Nanobody variants against a RelE/ParE family toxin

The target was a RelE/ParE family toxin from a type II toxin-antitoxin system of Oxalobacteraceae. Its modelled binding site was mostly helical, with a tryptophan contributed by a strand.

Target sequence: MARQIIWSDSATEDIEAIADRIAQDSQSNASRVVKKILAVADDLDRFPHLGAVVPEANDANLRQRIVFHYRLIYRIELDTINILAVIHARRRLRNR

Starting nanobody (VHH) sequence: QVQLQESGGGLVQPGGSLRLSCAASGFALGFTDMSWVRQAPGEGREWVSGIKFDGGRTDYADSVKGRFTIARDNVKNTLYLLMDSLKSDDTAVYYCAKMKIVAKTFSVENVSSWGQGTQVTVSS

In silico complex, binder last:
Amino acid sequence: MARQIIWSDSATEDIEAIADRIAQDSQSNASRVVKKILAVADDLDRFPHLGAVVPEANDANLRQRIVFHYRLIYRIELDTINILAVIHARRRLRNR
Amino acid sequence: QVQLQESGGGLVQPGGSLRLSCAASGFALGFTDMSWVRQAPGEGREWVSGIKFDGGRTDYADSVKGRFTIARDNVKNTLYLLMDSLKSDDTAVYYCAKMKIVAKTFSVENVSSWGQGTQVTVSS
């Protein structure tokens, strides 16, 4: 059964802040980055374990995909995939 | 701060035309899905039209299809609703709506920010 993809409020705020920051320099680049992040997120339910385990976490169900310079961080649950954060690749994940 | 300011409403005769504008600030239209939503007296809010940020695909409620056109100008950061062939049942307050960036559908439940609204009155 396909899992439902759910964006946390924190992850929603993350992608909006990223888009706003990029748009200060280029609206077209902001659109391109947002489109790619959303497309990768939409595809997570097909092969959720292809994302790497988050290296700073001790949890095999906490996964990440790299999209441009960002970490799309999600948790695999029984019926859902919960998108928890979108942070720059050089940033560490903090509990949220 | 996200702000949406509608203008262009007014009184018009049936068969007439209006152009609504929505000046956006605090975010860029180029990466945000946007909608127009209206509310007639005594009614709930009814989604009217939406425009996707990626590729600019547009969609319309059946009640306005063929008569209304949604458009945007990313340079001016302004959303438009061009309304032609207006009817009395188009009378409503029209709201500009910023959609949640992660939302998949145009629905009122997926609105993240609302404008103050502009009154459109269609009467003889």
């Amino acid at each position: 059964m396909a899992r439902q993809i759910i964006w946390s409020d924190s992850a929603t705020e993350d992608i909006e802040a990223i888009a706003d920051r990029i748009a200060q320099d280029s609206q077209s680049n902001a659109s391109r980055v947002v489109k790619k992040i959303l497309a990768v997120a939409d595809d997570l339910d097909r092969f959720p374990h292809l994302g790497a385990v988050v290296p700073e976490a001790n949890d095999a169900n906490l996964r990440q995909r790299i999209v441009f310079h960002y970490r799309l961080i999600y948790r695999i649950e029984l019926d859902t995939i919960n998108i928890l954060a979108v942070i720059h690749a050089r940033r560490r994940l903090r509990n949220r | 701060q996200v702000q949406l300011q509608e203008s262009g409403g007014g009184l018009v005769q049936p068969g007439g035309s209006l152009r609504l504008s929505c000046a956006a600030s605090g975010f860029a239209l180029g990466f945000t899905d946007m909608s127009w939503v209206r509310q007639a007296p005594g009614e709930g809010r009814e989604w009217v039209s939406g425009i996707k940020f990626d590729g600019g695909r547009t969609d319309y409620a059946d009640s306005v299809k063929g008569r209304f056109t949604i458009a945007r100008d990313n340079v001016k950061n302004t959303l438009y609703l061009l309304m032609d062939s207006l009817k009395s049942d188009d009378t409503a307050v029209y709201y500009c709506a910023k959609m949640k960036i992660v939302a998949k559908t145009f629905s009122v439940e997926n609105v993240s920010s609302w404008g103050q609204g502009t009154q459109v009155t269609v009467s003889s």

All structures and effects of substitutions were predicted by computation, not measured. Numbering is sequential along each chain and follows no antibody scheme.

At the start, the binder's CDR1 lay against target residues from Ala19 to Ser31, CDR2 covered the stretch from Ser31 to Leu38, and CDR3 reached Trp7, Glu16, Val34 and Asp42. Each mutant was built on the best design so far and compared with it, and only improvements were carried forward.

Histidine in place of Phe53, in CDR2, left predicted binding about the same. The phenylalanine had rested on target Ser31, Val34, Lys35 and Leu38, whereas histidine found no lasting partner. The nanobody shifted, so that its Phe31 left target Asp20 and Ala23 while its Ile101 gained contact with Ile15 and Leu38 and a backbone hydrogen bond to Glu16. These gains may have offset the losses.

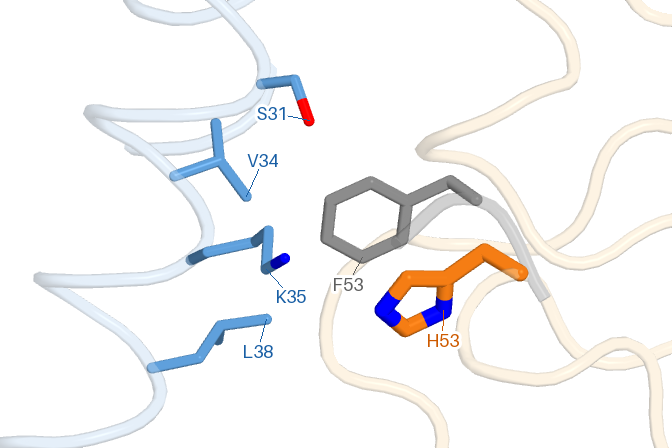
Histidine (orange) in place of binder Phe53 (gray), with target Ser31, Val34, Lys35 and Leu38 in blue. Throughout, dashed lines are the polar contacts of just the one model drawn; the discussion ignores those that don't recur across predictions.

Isoleucine in place of Phe31, in CDR1, was predicted to strengthen binding. It kept the ring's contacts with target Ala19 and Ala30 and exchanged Asp20 and Ala23 for Gln27 and Ser31. A smaller, branched side chain may have fitted this alanine-rich surface more easily. This mutant became the best design so far.

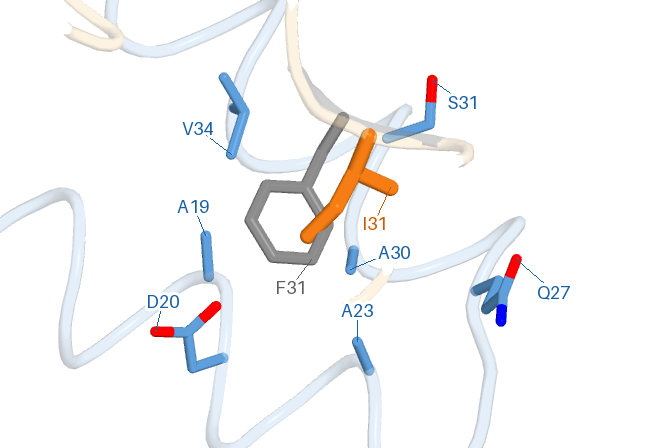
Isoleucine in place of Phe31, with target Ala19, Asp20, Ala23, Gln27, Ala30 and Ser31.

Glutamate in place of Asp54, in CDR2, made no appreciable difference to the calculation. Both acids lay against target Lys35, and the longer one added a salt bridge, whose benefit may have been cancelled by the cost of ordering a more flexible side chain.

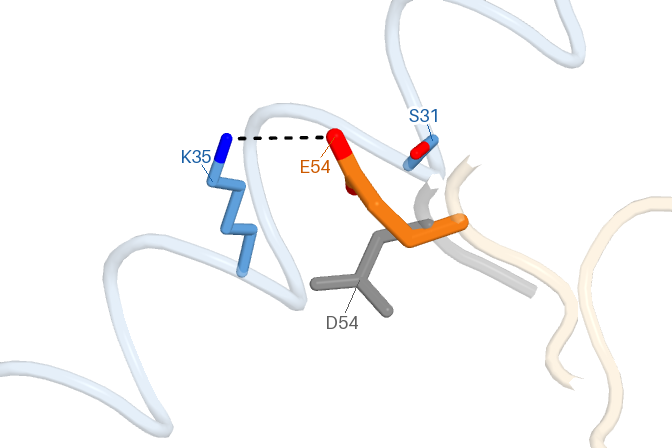
Glutamate in place of Asp54, with target Ser31 and Lys35.

A mutant with methionine in place of Phe53 was predicted to bind about equally well. It lost target Ser31 but held Val34 and Lys35, suggesting that a flexible hydrophobic chain could stand in for the ring.

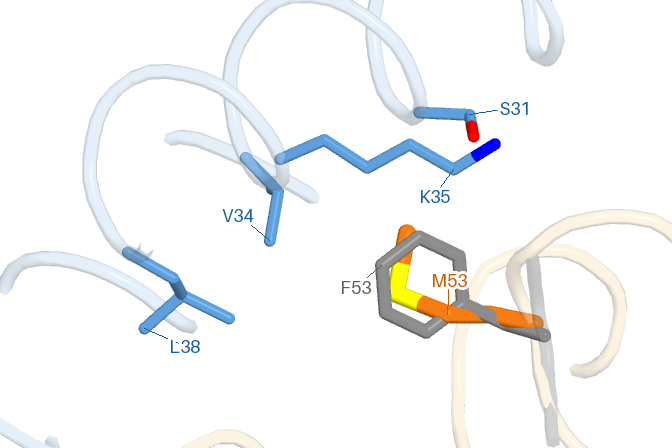
Methionine in place of Phe53, with target Ser31, Val34, Lys35 and Leu38.

Alanine in place of Gly30, in CDR1, was neither favored nor disfavored. Alanine settled against target Gln27, which glycine had only grazed, but binder Ile31 lost its own contact with that residue in what looked like an even trade.

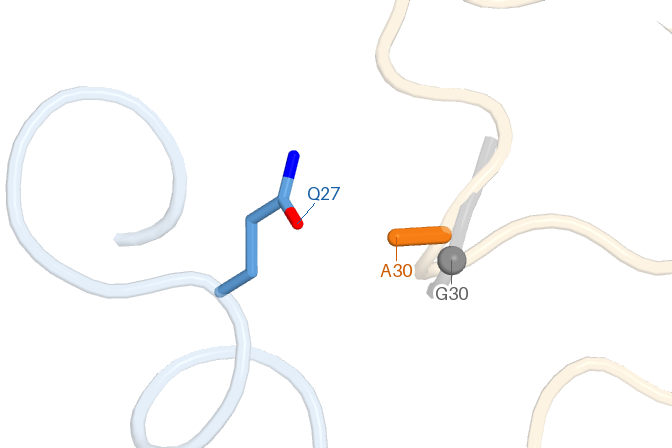
Alanine in place of Gly30, with target Gln27.

Aspartate in place of Ile101, in CDR3, was predicted to weaken binding greatly. Isoleucine had packed against target Glu16 and Val34, with a backbone hydrogen bond to Glu16. The mutant could not be placed reliably on the target, so its contacts were unknown. Losing hydrophobic surface while bringing a negative charge near Glu16 was a plausible cause.

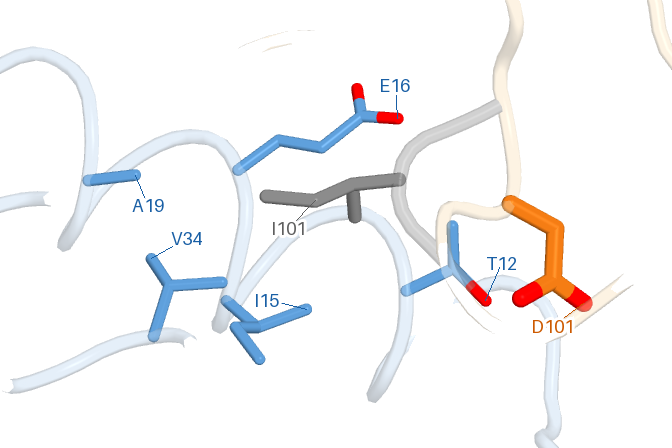
Aspartate in place of Ile101, laid onto the earlier design's pose, with target Ile15, Glu16 and Val34.

The calculation disfavored serine in place of Val102, also in CDR3. Valine had leaned on target Trp7 and Thr12. Serine still met Trp7 and formed a hydrogen bond to Thr12, while binder Ile31 lost touch with target Gln27. The new bond apparently did not repay the loss of nonpolar packing.

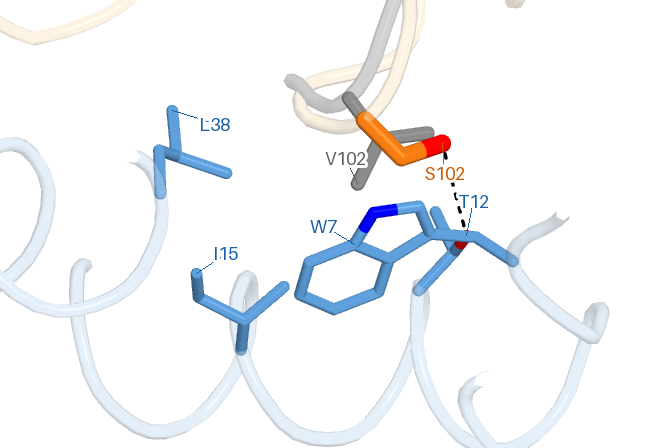
Serine in place of Val102, with target Trp7, Thr12, Ile15 and Leu38.

With alanine in place of Ile101, the nanobody was predicted to bind worse. The packing and backbone hydrogen bond at target Glu16 survived, but the methyl group fell short of Val34, which pointed to a role for the longer hydrophobic side chain.

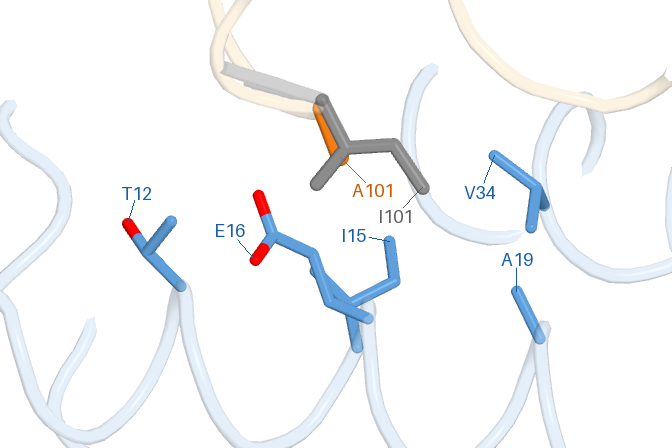
Alanine in place of Ile101, with target Ile15, Glu16 and Val34.

Glutamine in place of Val102 was predicted to weaken binding. Like serine, it stayed on target Trp7 and replaced the packing against Thr12 with a hydrogen bond. The same result from a short and a long polar residue suggested that polarity, more than size, was the difficulty.

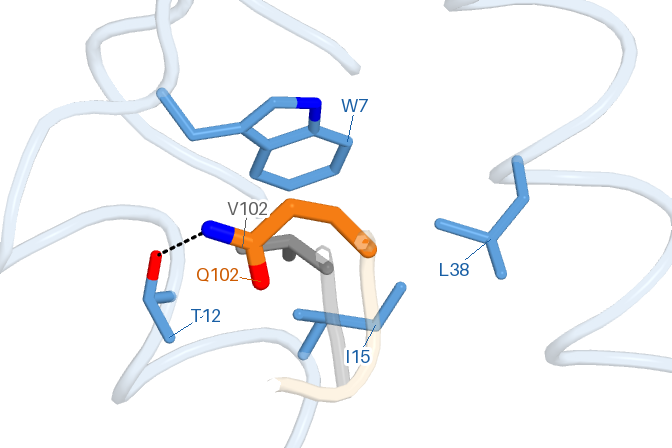
Glutamine in place of Val102, with target Trp7, Thr12, Ile15 and Leu38.

Threonine in place of Ile101 was disfavored by the calculation. It preserved the contacts with target Glu16, added another hydrogen bond there and touched Ile15. Like alanine, however, it missed Val34, and the extra polar contact seemed a poor replacement.

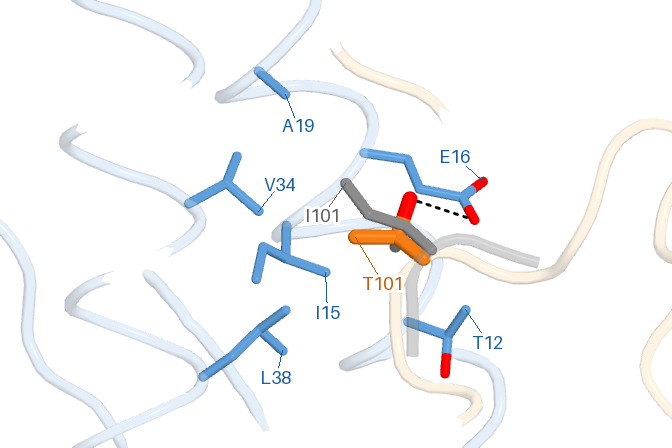
Threonine in place of Ile101, with target Ile15, Glu16, Val34 and Leu38.

A mutant with valine in place of Ile31 was predicted to bind better. Valine retained target Ala19 and Ala30 and gave up Gln27 and Ser31, while binder Phe53 regained contact with target Leu38. Trimming this CDR1 side chain may have let CDR2 seat more snugly. Val31 was carried forward.

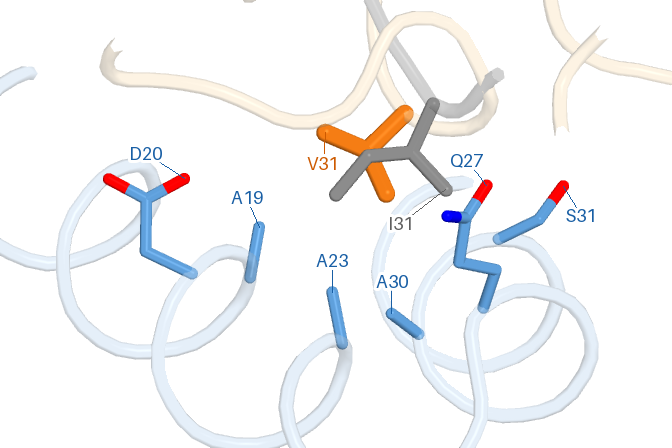
Valine in place of Ile31, with target Ala19, Gln27, Ala30 and Ser31.

Glutamine in place of Asp54 weakened predicted binding. In the best design so far, now carrying Val31, the aspartate formed a salt bridge with target Lys35. Neutral glutamine still touched the lysine but could not pair with its charge, and binder Phe53 lost contact with it. Since glutamate had been tolerated, the negative charge probably mattered.

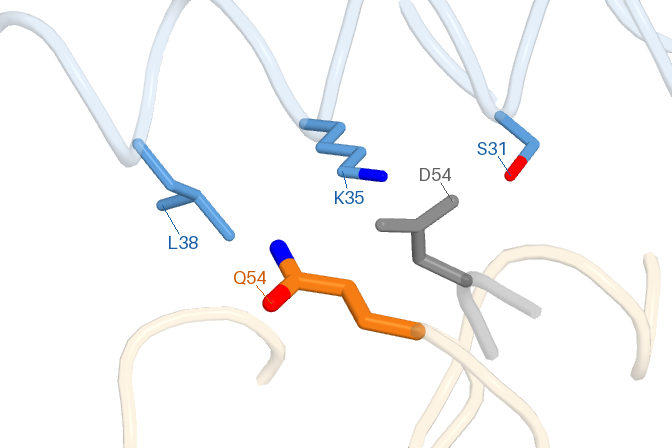
Glutamine in place of Asp54, with target Ser31, Lys35 and Leu38.

With leucine in place of Phe53, the design was predicted to bind worse. Leucine kept target Ser31 and Lys35 but lost the hydrophobic pair Val34 and Leu38. That loss may have counted because nothing made up for it: in earlier backgrounds, methionine had held Val34, and histidine had come with new contacts elsewhere.

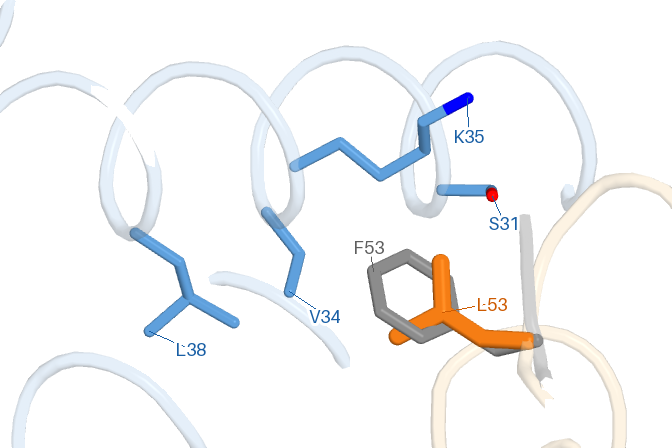
Leucine in place of Phe53, with target Ser31, Val34, Lys35 and Leu38.

Tyrosine in place of Thr32, in CDR1, was favored by the calculation. Threonine had made no consistent contact, whereas tyrosine lay against target Glu16 and Asp20 and hydrogen-bonded to Asp20. The backbone bond from binder Ile101 to Glu16, which had lapsed, also returned. These gains apparently outweighed the loss of binder Val31's contact with Ala19 and of binder Lys98's salt bridge to Glu16. Tyr32 joined Val31 in the best design so far.

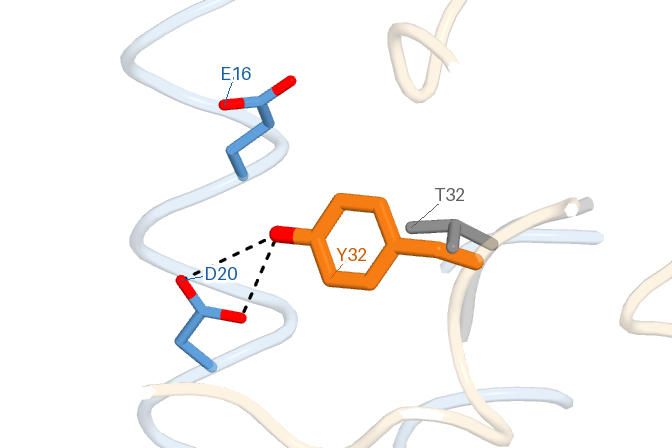
Tyrosine in place of Thr32, with target Glu16 and Asp20.

Tyrosine in place of Gly30 was predicted to weaken binding sharply. Glycine had only brushed target Gln27 and Ser31, and tyrosine packed against Gln27, so the contacts did not explain the drop. As alanine had been tolerated earlier, the ring may have been too bulky for this part of the loop.

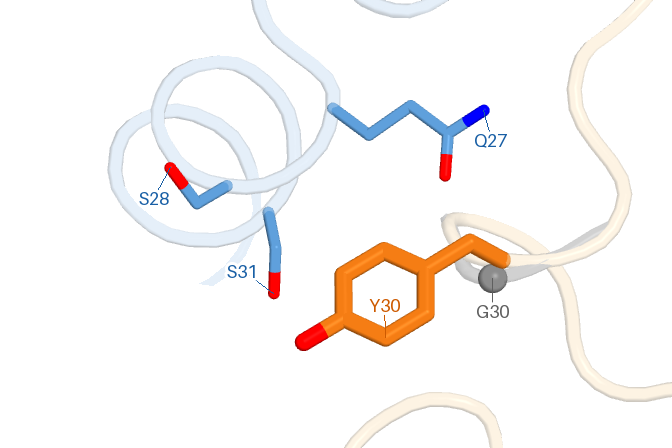
Tyrosine in place of Gly30, with target Gln27, Ser28 and Ser31.

Glutamate in place of Gly55, in CDR2, left predicted binding essentially unchanged. It gave a previously unengaged position a salt bridge to target Lys35, perhaps a redundant one with binder Asp54 already beside that lysine.

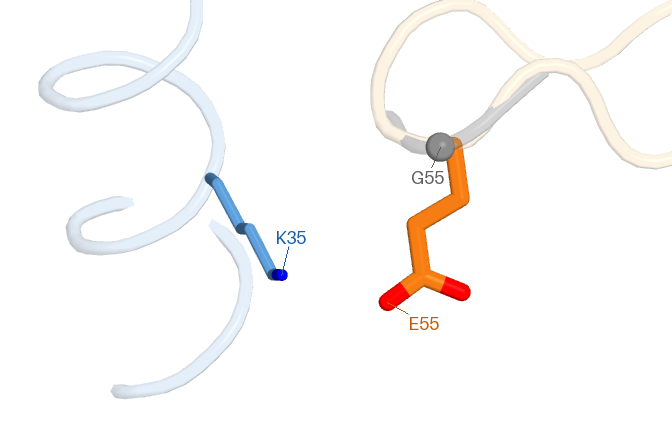
Glutamate in place of Gly55, with target Lys35.

Serine in place of Lys100, in CDR3, was about neutral in the calculation. Lysine had skimmed target Glu16 and serine made only marginal contact with Thr12, so neither appeared to contribute much.

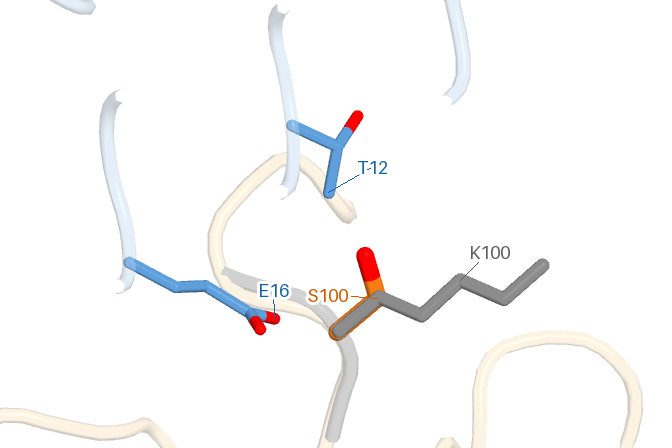
Serine in place of Lys100, with target Thr12 and Glu16.

The best design overall carried valine in place of Phe31 and tyrosine in place of Thr32. It was predicted to bind far better than the starting nanobody, and its interface was modelled with confidence.

Final sequence: QVQLQESGGGLVQPGGSLRLSCAASGFALGVYDMSWVRQAPGEGREWVSGIKFDGGRTDYADSVKGRFTIARDNVKNTLYLLMDSLKSDDTAVYYCAKMKIVAKTFSVENVSSWGQGTQVTVSS

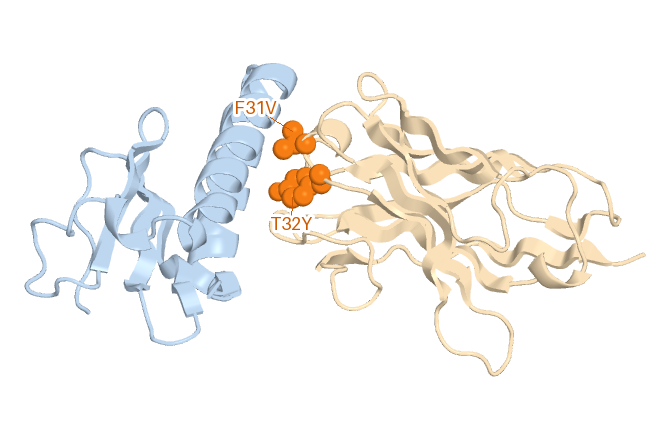
The final complex, with the target in pale blue, the binder in pale orange and its Val31 and Tyr32 side chains as orange spheres.

Taken together, the predictions favored hydrophobic contacts from all three loops, supported by a few polar ones. In CDR1 they preferred a small branched residue at position 31 against target Ala30 and a tyrosine at 32 reaching Glu16 and Asp20, while binder Ala28, which was never varied, rested on Gln27. In CDR2 they favored phenylalanine at 53 over target Val34 and Lys35, with methionine and histidine tolerated in earlier backgrounds, and an acid at 54 beside Lys35. In CDR3 they favored isoleucine at 101, spanning target Glu16 and Val34, and valine at 102 against Trp7 and Thr12.

The substitutions to avoid, by the same predictions, were a bulky ring at binder position 30, leucine at 53, loss of the charge at 54, polar residues at 102, and small or polar residues at 101, aspartate above all. Extra salt bridges to target Lys35 brought no predicted gain, and hydrogen bonds that came at the expense of CDR3's hydrophobic packing were disfavored.